Researcher: The target is a DUF4376 domain-containing protein from Chitiniphilus, possibly just one domain of it: MADKPELDINAARFELLSRLPAWETAERAAGIDHAGRRWLTTPEALQDIRDSLLAGMVPGGVWVDAAREVIPMTLGELQTLWTACVERGAAIYQRRLELEAQIAQMDREQLASFMPSWPEEIVG

The starting binder is a 63-residue minibinder: SSDLSKEERKEELKKIVEEILELMKKATKILLDNPDLVSEEEIFEFQEIGWKLKMFYDRNFRR

Backbone model:
């Protein structure tokens, strides 16, 4: 009697890799902590930031945070928020590449139980 | 007050989600040890549910 069929490791690896784009999209849209506040980073929120910077103005001199609070905002302050968003997006993509590398080295049991995570950073 | 109750409910939710994630790991082992119980595609579907729950957990309860 042949052994019971095991989970196909190549299929399992491909399945995890195919999920990483959706993971990346969700992480990019999850918001960002900046200047003591939480800010939305949905595609629409990022487009609004880009539009204001391109126009060289902050409409009404304010910006709305993730808690829907209206915050005074200069163009320079909006630029620093945008820079933080760009840096975070780069970190998310770099993390995706790290996850791809980890998945490539996993055995069957590791692949089946794998869930995305971020490594803990030591601050200070 | 209502803010304190909200914090207590969120902590309760966090613990419940952690328990669900642990149960999903146990279920995954059963599926791996018994490959005739469900199809390979159903194993992948179960894994996807776990991924989405982990992402929900990280977003709402991780610093």
């Amino acid at each position: 009697m042949a052994d019971k069929p095991e989970l196909d490791i190549n299929a399992a690896r491909f399945e995890l890799l195919s999920r990483l784009p959706a993971w990346e999209t969700a992480e990019r849209a999850a918001g960002i902590d900046h200047a003591g506040r939480r800010w939305l980073t949905t595609p629409e929120a990022l487009q609004d930031i880009r539009d204001s910077l391109l126009a060289g103005m902050v409409p009404g001199g304010v910006w709305v945070d993730a808690a829907r609070e209206v915050i005074p905002m200069t163009l320079g302050e909006l630029q620093t928020l945008w820079t933080a968003c760009v840096e975070r997006g780069a970190a998310i993509y770099q993390r995706r590449l790290e996850l791809e590398a980890q998945i490539a080295q996993m055995d069957r049991e590791q692949l089946a139980s794998f869930m995305p995570s971020w490594p803990e950073e030591i601050v200070g | 007050s209502s803010d304190l109750s909200k914090e207590e409910r969120k902590e309760e939710l966090k613990k419940i989600v952690e328990e669900i994630l642990e149960l999903m790991k146990k279920a995954t082992k059963i599926l791996l040890d018994n490959p005739d119980l469900v199809s390979e595609e159903e194993i992948f579907e179960f894994q996807e549910i776990g991924w989405k729950l982990k992402m929900f957990y990280d977003r709402n309860f991780r610093r």

Where does it sit?

Modeller: Across target helices and neighbouring loops. The binder's second helix lays Phe44, Gln47 and Trp51 along a surface that includes target Leu7, Leu16, Arg19 and residues 111 to 116, while its first helix touches target Ala112 and Met115. All structures and binding outcomes here are computed, with no experiment behind them.

Researcher: The first step is L21K+D36A. What happens?

Modeller: Predicted binding is weaker, and the model cannot place the variant reliably. Binder Leu21 rests on target Met115, while Asp36 only grazes target Lys4. A charged lysine may be a poor neighbour for methionine, though the two changes cannot be separated.

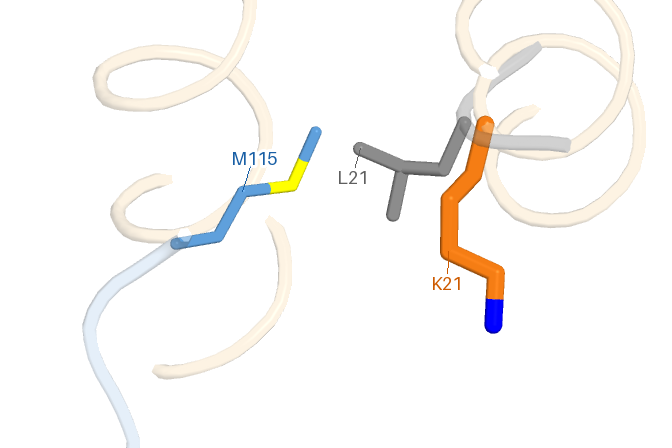
L21K laid onto the parent's pose near target Met115, with the old side chain gray, the new one orange and target residues blue. Throughout, dashed lines are the polar contacts of just the one model drawn; a bond that most other predictions lack is treated as absent in the text.

Researcher: What about E48M+W51Y?

Modeller: Computed binding goes down sharply, with no dependable pose. Binder Glu48 lies against target Arg19. Trp51 nestles among target Leu16, Arg19, Leu20 and residues 114 to 116, hydrogen bonding to the Phe114 backbone. Tyrosine probably cannot reproduce both that fit and that bond.

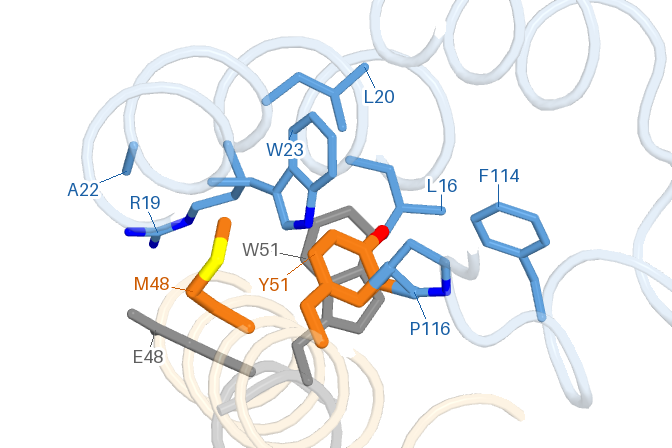
E48M+W51Y with target Leu16, Arg19, Leu20 and Phe114.

Researcher: And E40R+I43Y?

Modeller: That pair is predicted to bind more weakly, and its placement is uncertain. Both original residues touch target Leu7, and binder Glu40 hydrogen bonds to the target's Asp8 backbone. Arginine would remove the like-charge pairing with Asp8, but two bulkier side chains may crowd this loop.

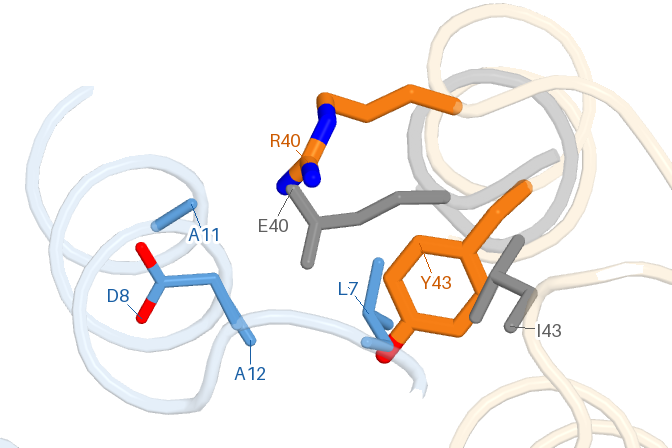
E40R+I43Y beside target Leu7 and Asp8.

Researcher: How does T28L+D58N fare?

Modeller: It is predicted to boost binding and becomes the parent. On the binder's first helix, Leu28 keeps threonine's contact with target Ala112 using a more hydrophobic side chain. On the second, Asp58 hardly reaches target Pro116 and Ser117, whereas Asn58 hydrogen bonds to target Glu27 and the Pro116 backbone. An amide can donate hydrogen bonds where a carboxylate cannot, although either change could account for the gain.

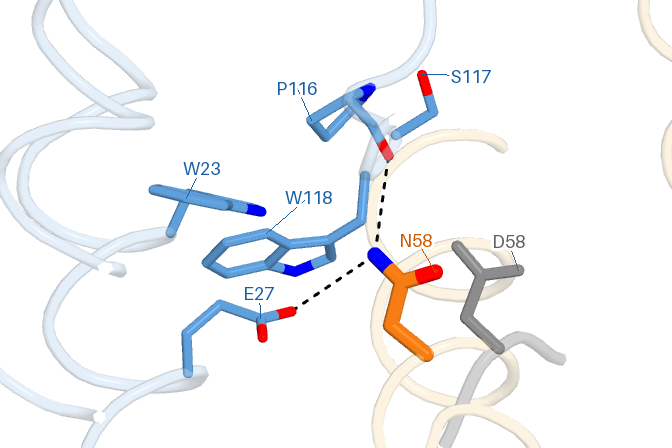
D58N among target Glu27, Pro116 and Ser117.

Researcher: What does K54Y+R59V do?

Modeller: The variant is much less likely to bind, by the model, which settles on no clear pose. Binder Lys54 runs along target Met115, Pro116 and Ser117, and Arg59 reaches target Ala30. A rigid ring and a short branched side chain may be poor substitutes for these flexible ones.

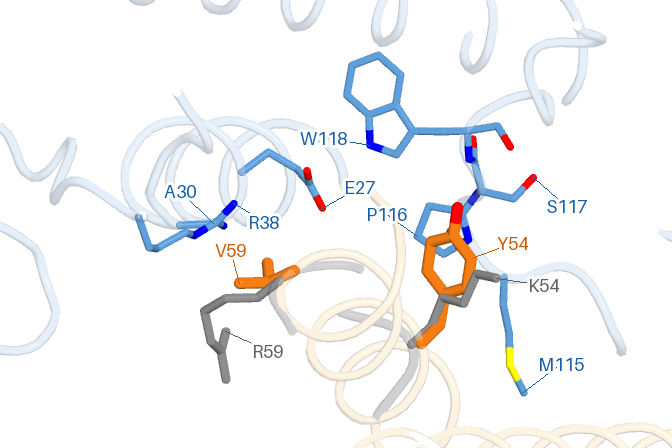
K54Y+R59V laid onto the parent's pose near target Ala30, Met115 and Pro116.

Researcher: What about Q47K+W51Y?

Modeller: Predicted binding is far weaker, with no trustworthy pose. Binder Gln47 hydrogen bonds to target Arg19 and the backbones of Leu111 and Ala112. Lysine cannot accept hydrogen bonds and would bring positive charge near Arg19. Tyr51 again accompanies a loss, but has a partner both times.

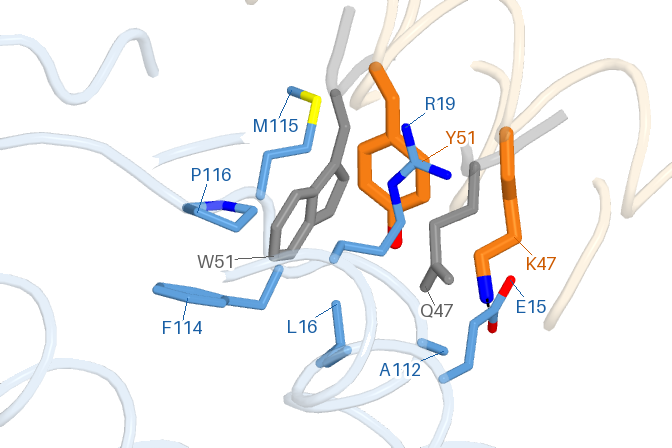
Q47K+W51Y with target Leu16, Arg19, Ala112 and Phe114.

Researcher: And L28S+Q47Y?

Modeller: This is predicted to diminish binding greatly, and the docking is unresolved. Serine offers target Ala112 little nonpolar surface, and tyrosine is probably too large to take over the hydrogen bonds of binder Gln47.

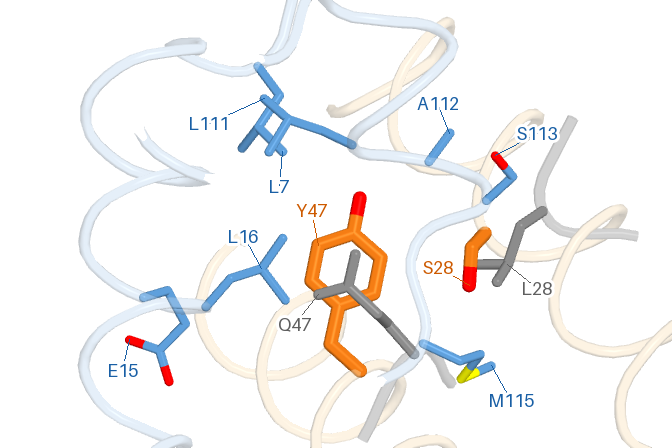
L28S+Q47Y near target Leu16, Leu111 and Ala112.

Researcher: How about L28W+R62S?

Modeller: Computed binding goes down steeply, without a credible pose. Tryptophan may not fit where binder Leu28 meets target Ala112. In the binder's tail, serine would remove Arg62's like-charge pairing with target Arg88, but might also give up its contact with target Trp118.

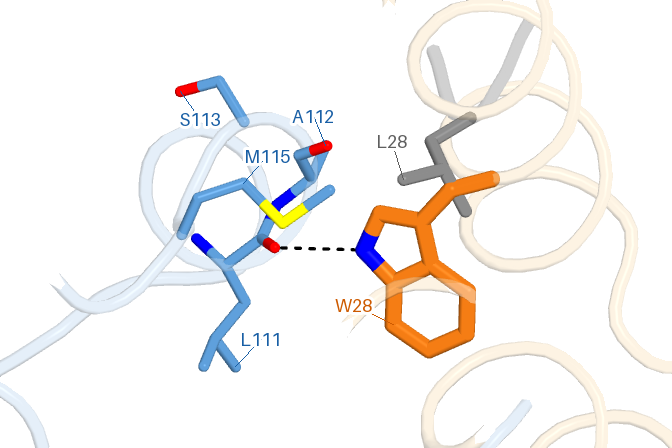
L28W beside target Ala112, Ser113 and Met115.

Researcher: What follows from K25E+K54M?

Modeller: The design is predicted to bind much more weakly and cannot be positioned with confidence. Both binder lysines touch target Met115, and both positive charges go. Methionine could plausibly make similar contacts to lysine, so the contacts leave this drop unexplained.

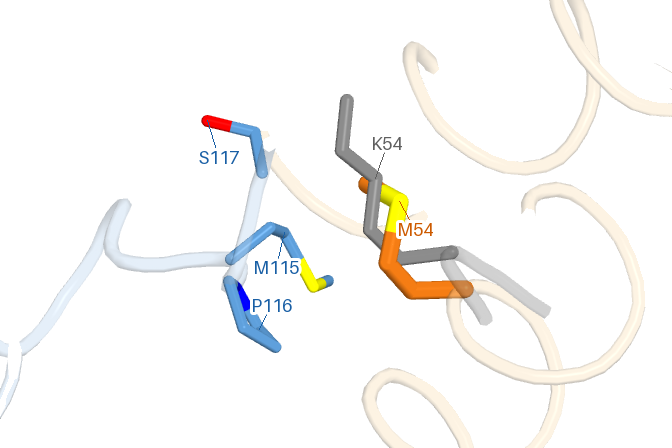
K54M alongside target Met115, Pro116 and Ser117.

Researcher: And E40I+N58M?

Modeller: Predicted binding is much weaker, and the pose is in doubt. Neither nonpolar side chain can replace the hydrogen bonds from binder Glu40 to target Asp8, or from binder Asn58 to target Glu27 and Pro116, which may explain the loss.

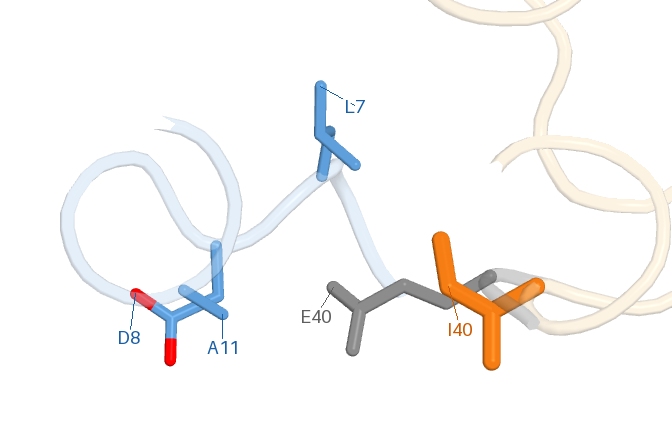
E40I laid onto the parent's pose beside target Leu7 and Asp8.

Researcher: What about F44W+R62A?

Modeller: Computed binding goes down. Binder Phe44 covers target Leu7, Ala11, Ala12 and Glu15. Tryptophan trades Ala11 for Leu16 and loses the hydrogen bond from its backbone to target Arg19. Binder Ala62 touches target Glu121 instead of Trp118, and the first helix loses its hold on target Met115. Despite some new contacts, the binder may sit less well.

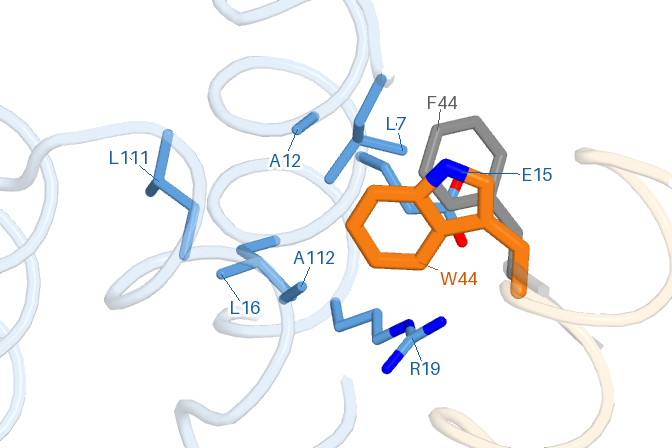
F44W among target Leu7, Ala12, Glu15 and Leu16.

Researcher: How does L32A+K54Q turn out?

Modeller: It is predicted to bind more tightly, so it is the new parent. Binder Ala32 only brushes target Leu7, Arg108, Glu109 and Ala112, where leucine sits firmly, and neutral Gln54 keeps lysine's contacts with target residues 115 to 117. Binder Leu28 and Lys29 now reach target Ser113, though Lys29 loses a salt bridge to target Glu109. Perhaps the smaller alanine lets the first helix settle differently, but neither change is tested alone.

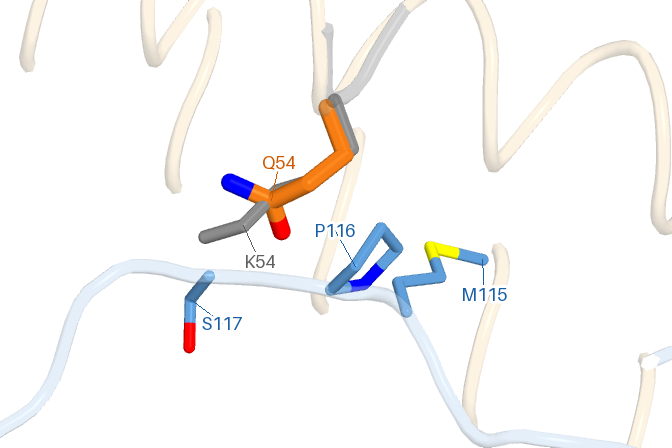
K54Q alongside target Met115, Pro116 and Ser117.

Researcher: And E40K+F44Y?

Modeller: That variant is less likely to bind, by the model. Binder Lys40 makes no lasting contact, giving up target Leu7 and the Asp8 backbone bond. Tyr44 keeps target Ala12, Glu15 and Arg19 but loses Leu7 and Ala11. Letting go of the target's N-terminal loop seems the likely cost.

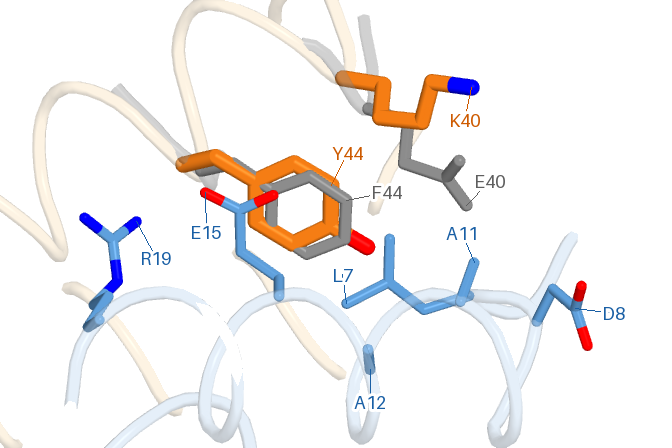
E40K+F44Y near target Leu7, Asp8, Ala11 and Glu15.

Researcher: What does W51M+R62W give?

Modeller: Predicted binding is far weaker, with no convincing pose. Methionine lacks the broad ring and NH that binder Trp51 presents to its pocket, which now includes target Trp23. Replacing binder Arg62 also puts its hydrogen bond to the target's Trp118 backbone at risk.

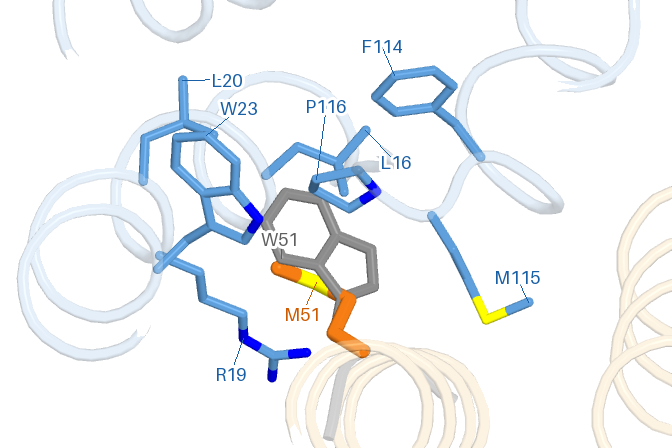
W51M among target Leu16, Leu20, Trp23 and Phe114.

Researcher: How about L21F+E48Y?

Modeller: The pair is predicted to diminish binding severely, leaving the placement unclear. Binder Leu21 now scarcely meets target Met115, while Glu48 lies against target Arg19. Tyrosine, like methionine earlier, removes an acid beside that arginine, which could matter even without a modelled salt bridge.

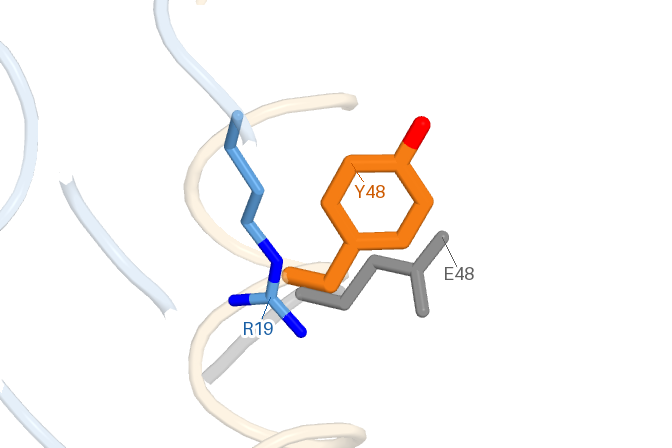
E48Y next to target Arg19.

Researcher: And L28A+E40P?

Modeller: Computed binding goes down a long way. Binder Ala28 hardly reaches target Ala112 and Ser113, Pro40 loses hold of target Leu7 and Asp8, and Glu48 leaves target Arg19. Proline may also disturb the second helix. A new salt bridge from binder Arg62 to target Glu27 apparently cannot compensate.

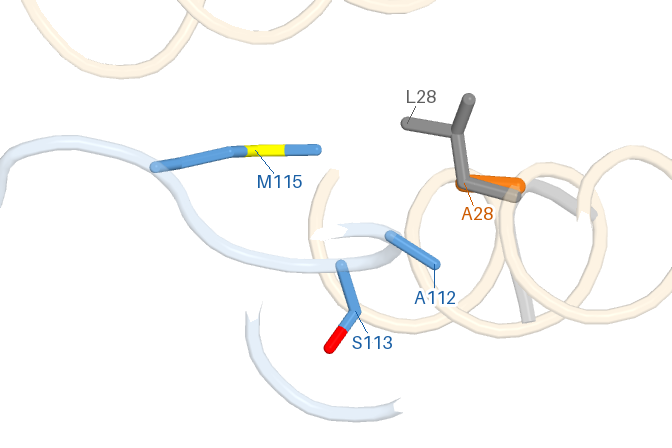
L28A near target Ala112 and Ser113.

Researcher: What about K29V+P35G?

Modeller: Predicted binding is stronger, and both changes are kept. Binder Val29 retains target Glu109 but drops Ser113. In the loop between the binder's helices, Pro35 rests on target residues 5 to 7, whereas Gly35 forms a backbone-to-backbone hydrogen bond with target Pro5. Binder Ala32 gains a similar bond with target Leu7, and Asp33 a salt bridge to target Arg108, while Glu40 loses its bond to target Asp8. Glycine's flexibility and free NH may permit this pairing, though valine could contribute too.

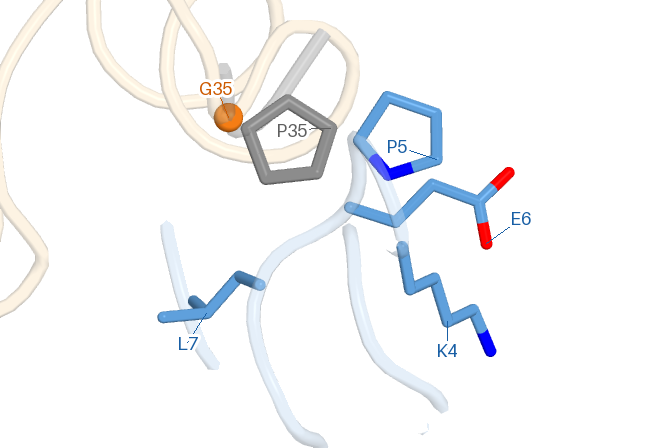
P35G beside target Pro5, Glu6 and Leu7.

Researcher: Which design is best overall?

Modeller: The one combining T28L+D58N, L32A+K54Q and K29V+P35G. It is predicted to bind much more tightly than the start, with a confidently modelled interface: SSDLSKEERKEELKKIVEEILELMKKALVILADNGDLVSEEEIFEFQEIGWKLQMFYNRNFRR

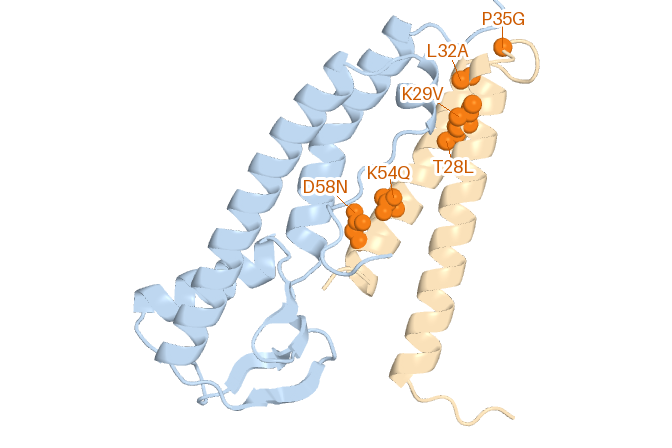
The final complex, with the target pale blue, the binder pale orange and side chains that differ from the start as orange spheres.

Researcher: So what does this target want from a binder?

Modeller: The predictions favor keeping the core of the binder's second helix: Trp51 in the pocket by target Leu16, Leu20 and Phe114, Gln47 bonding to target Arg19 and nearby backbone, Phe44 over target Leu7 and Ala11, and glutamates at 40 and 48. Further along, they favor neutral amides at binder positions 54 and 58. On the binder's first helix and loop, they favor a medium hydrophobic residue at 28, valine at 29, and small residues at 32 and 35 whose backbones pair with the target's N-terminal loop.

They disfavor other aromatics at binder position 44, tyrosine or methionine at 51 or 54, lysine or tyrosine at 47, very small or very large residues at 28, and a positive charge at 40 despite the nearby target Asp8. Every step changes two residues, so each preference for a single position remains an inference.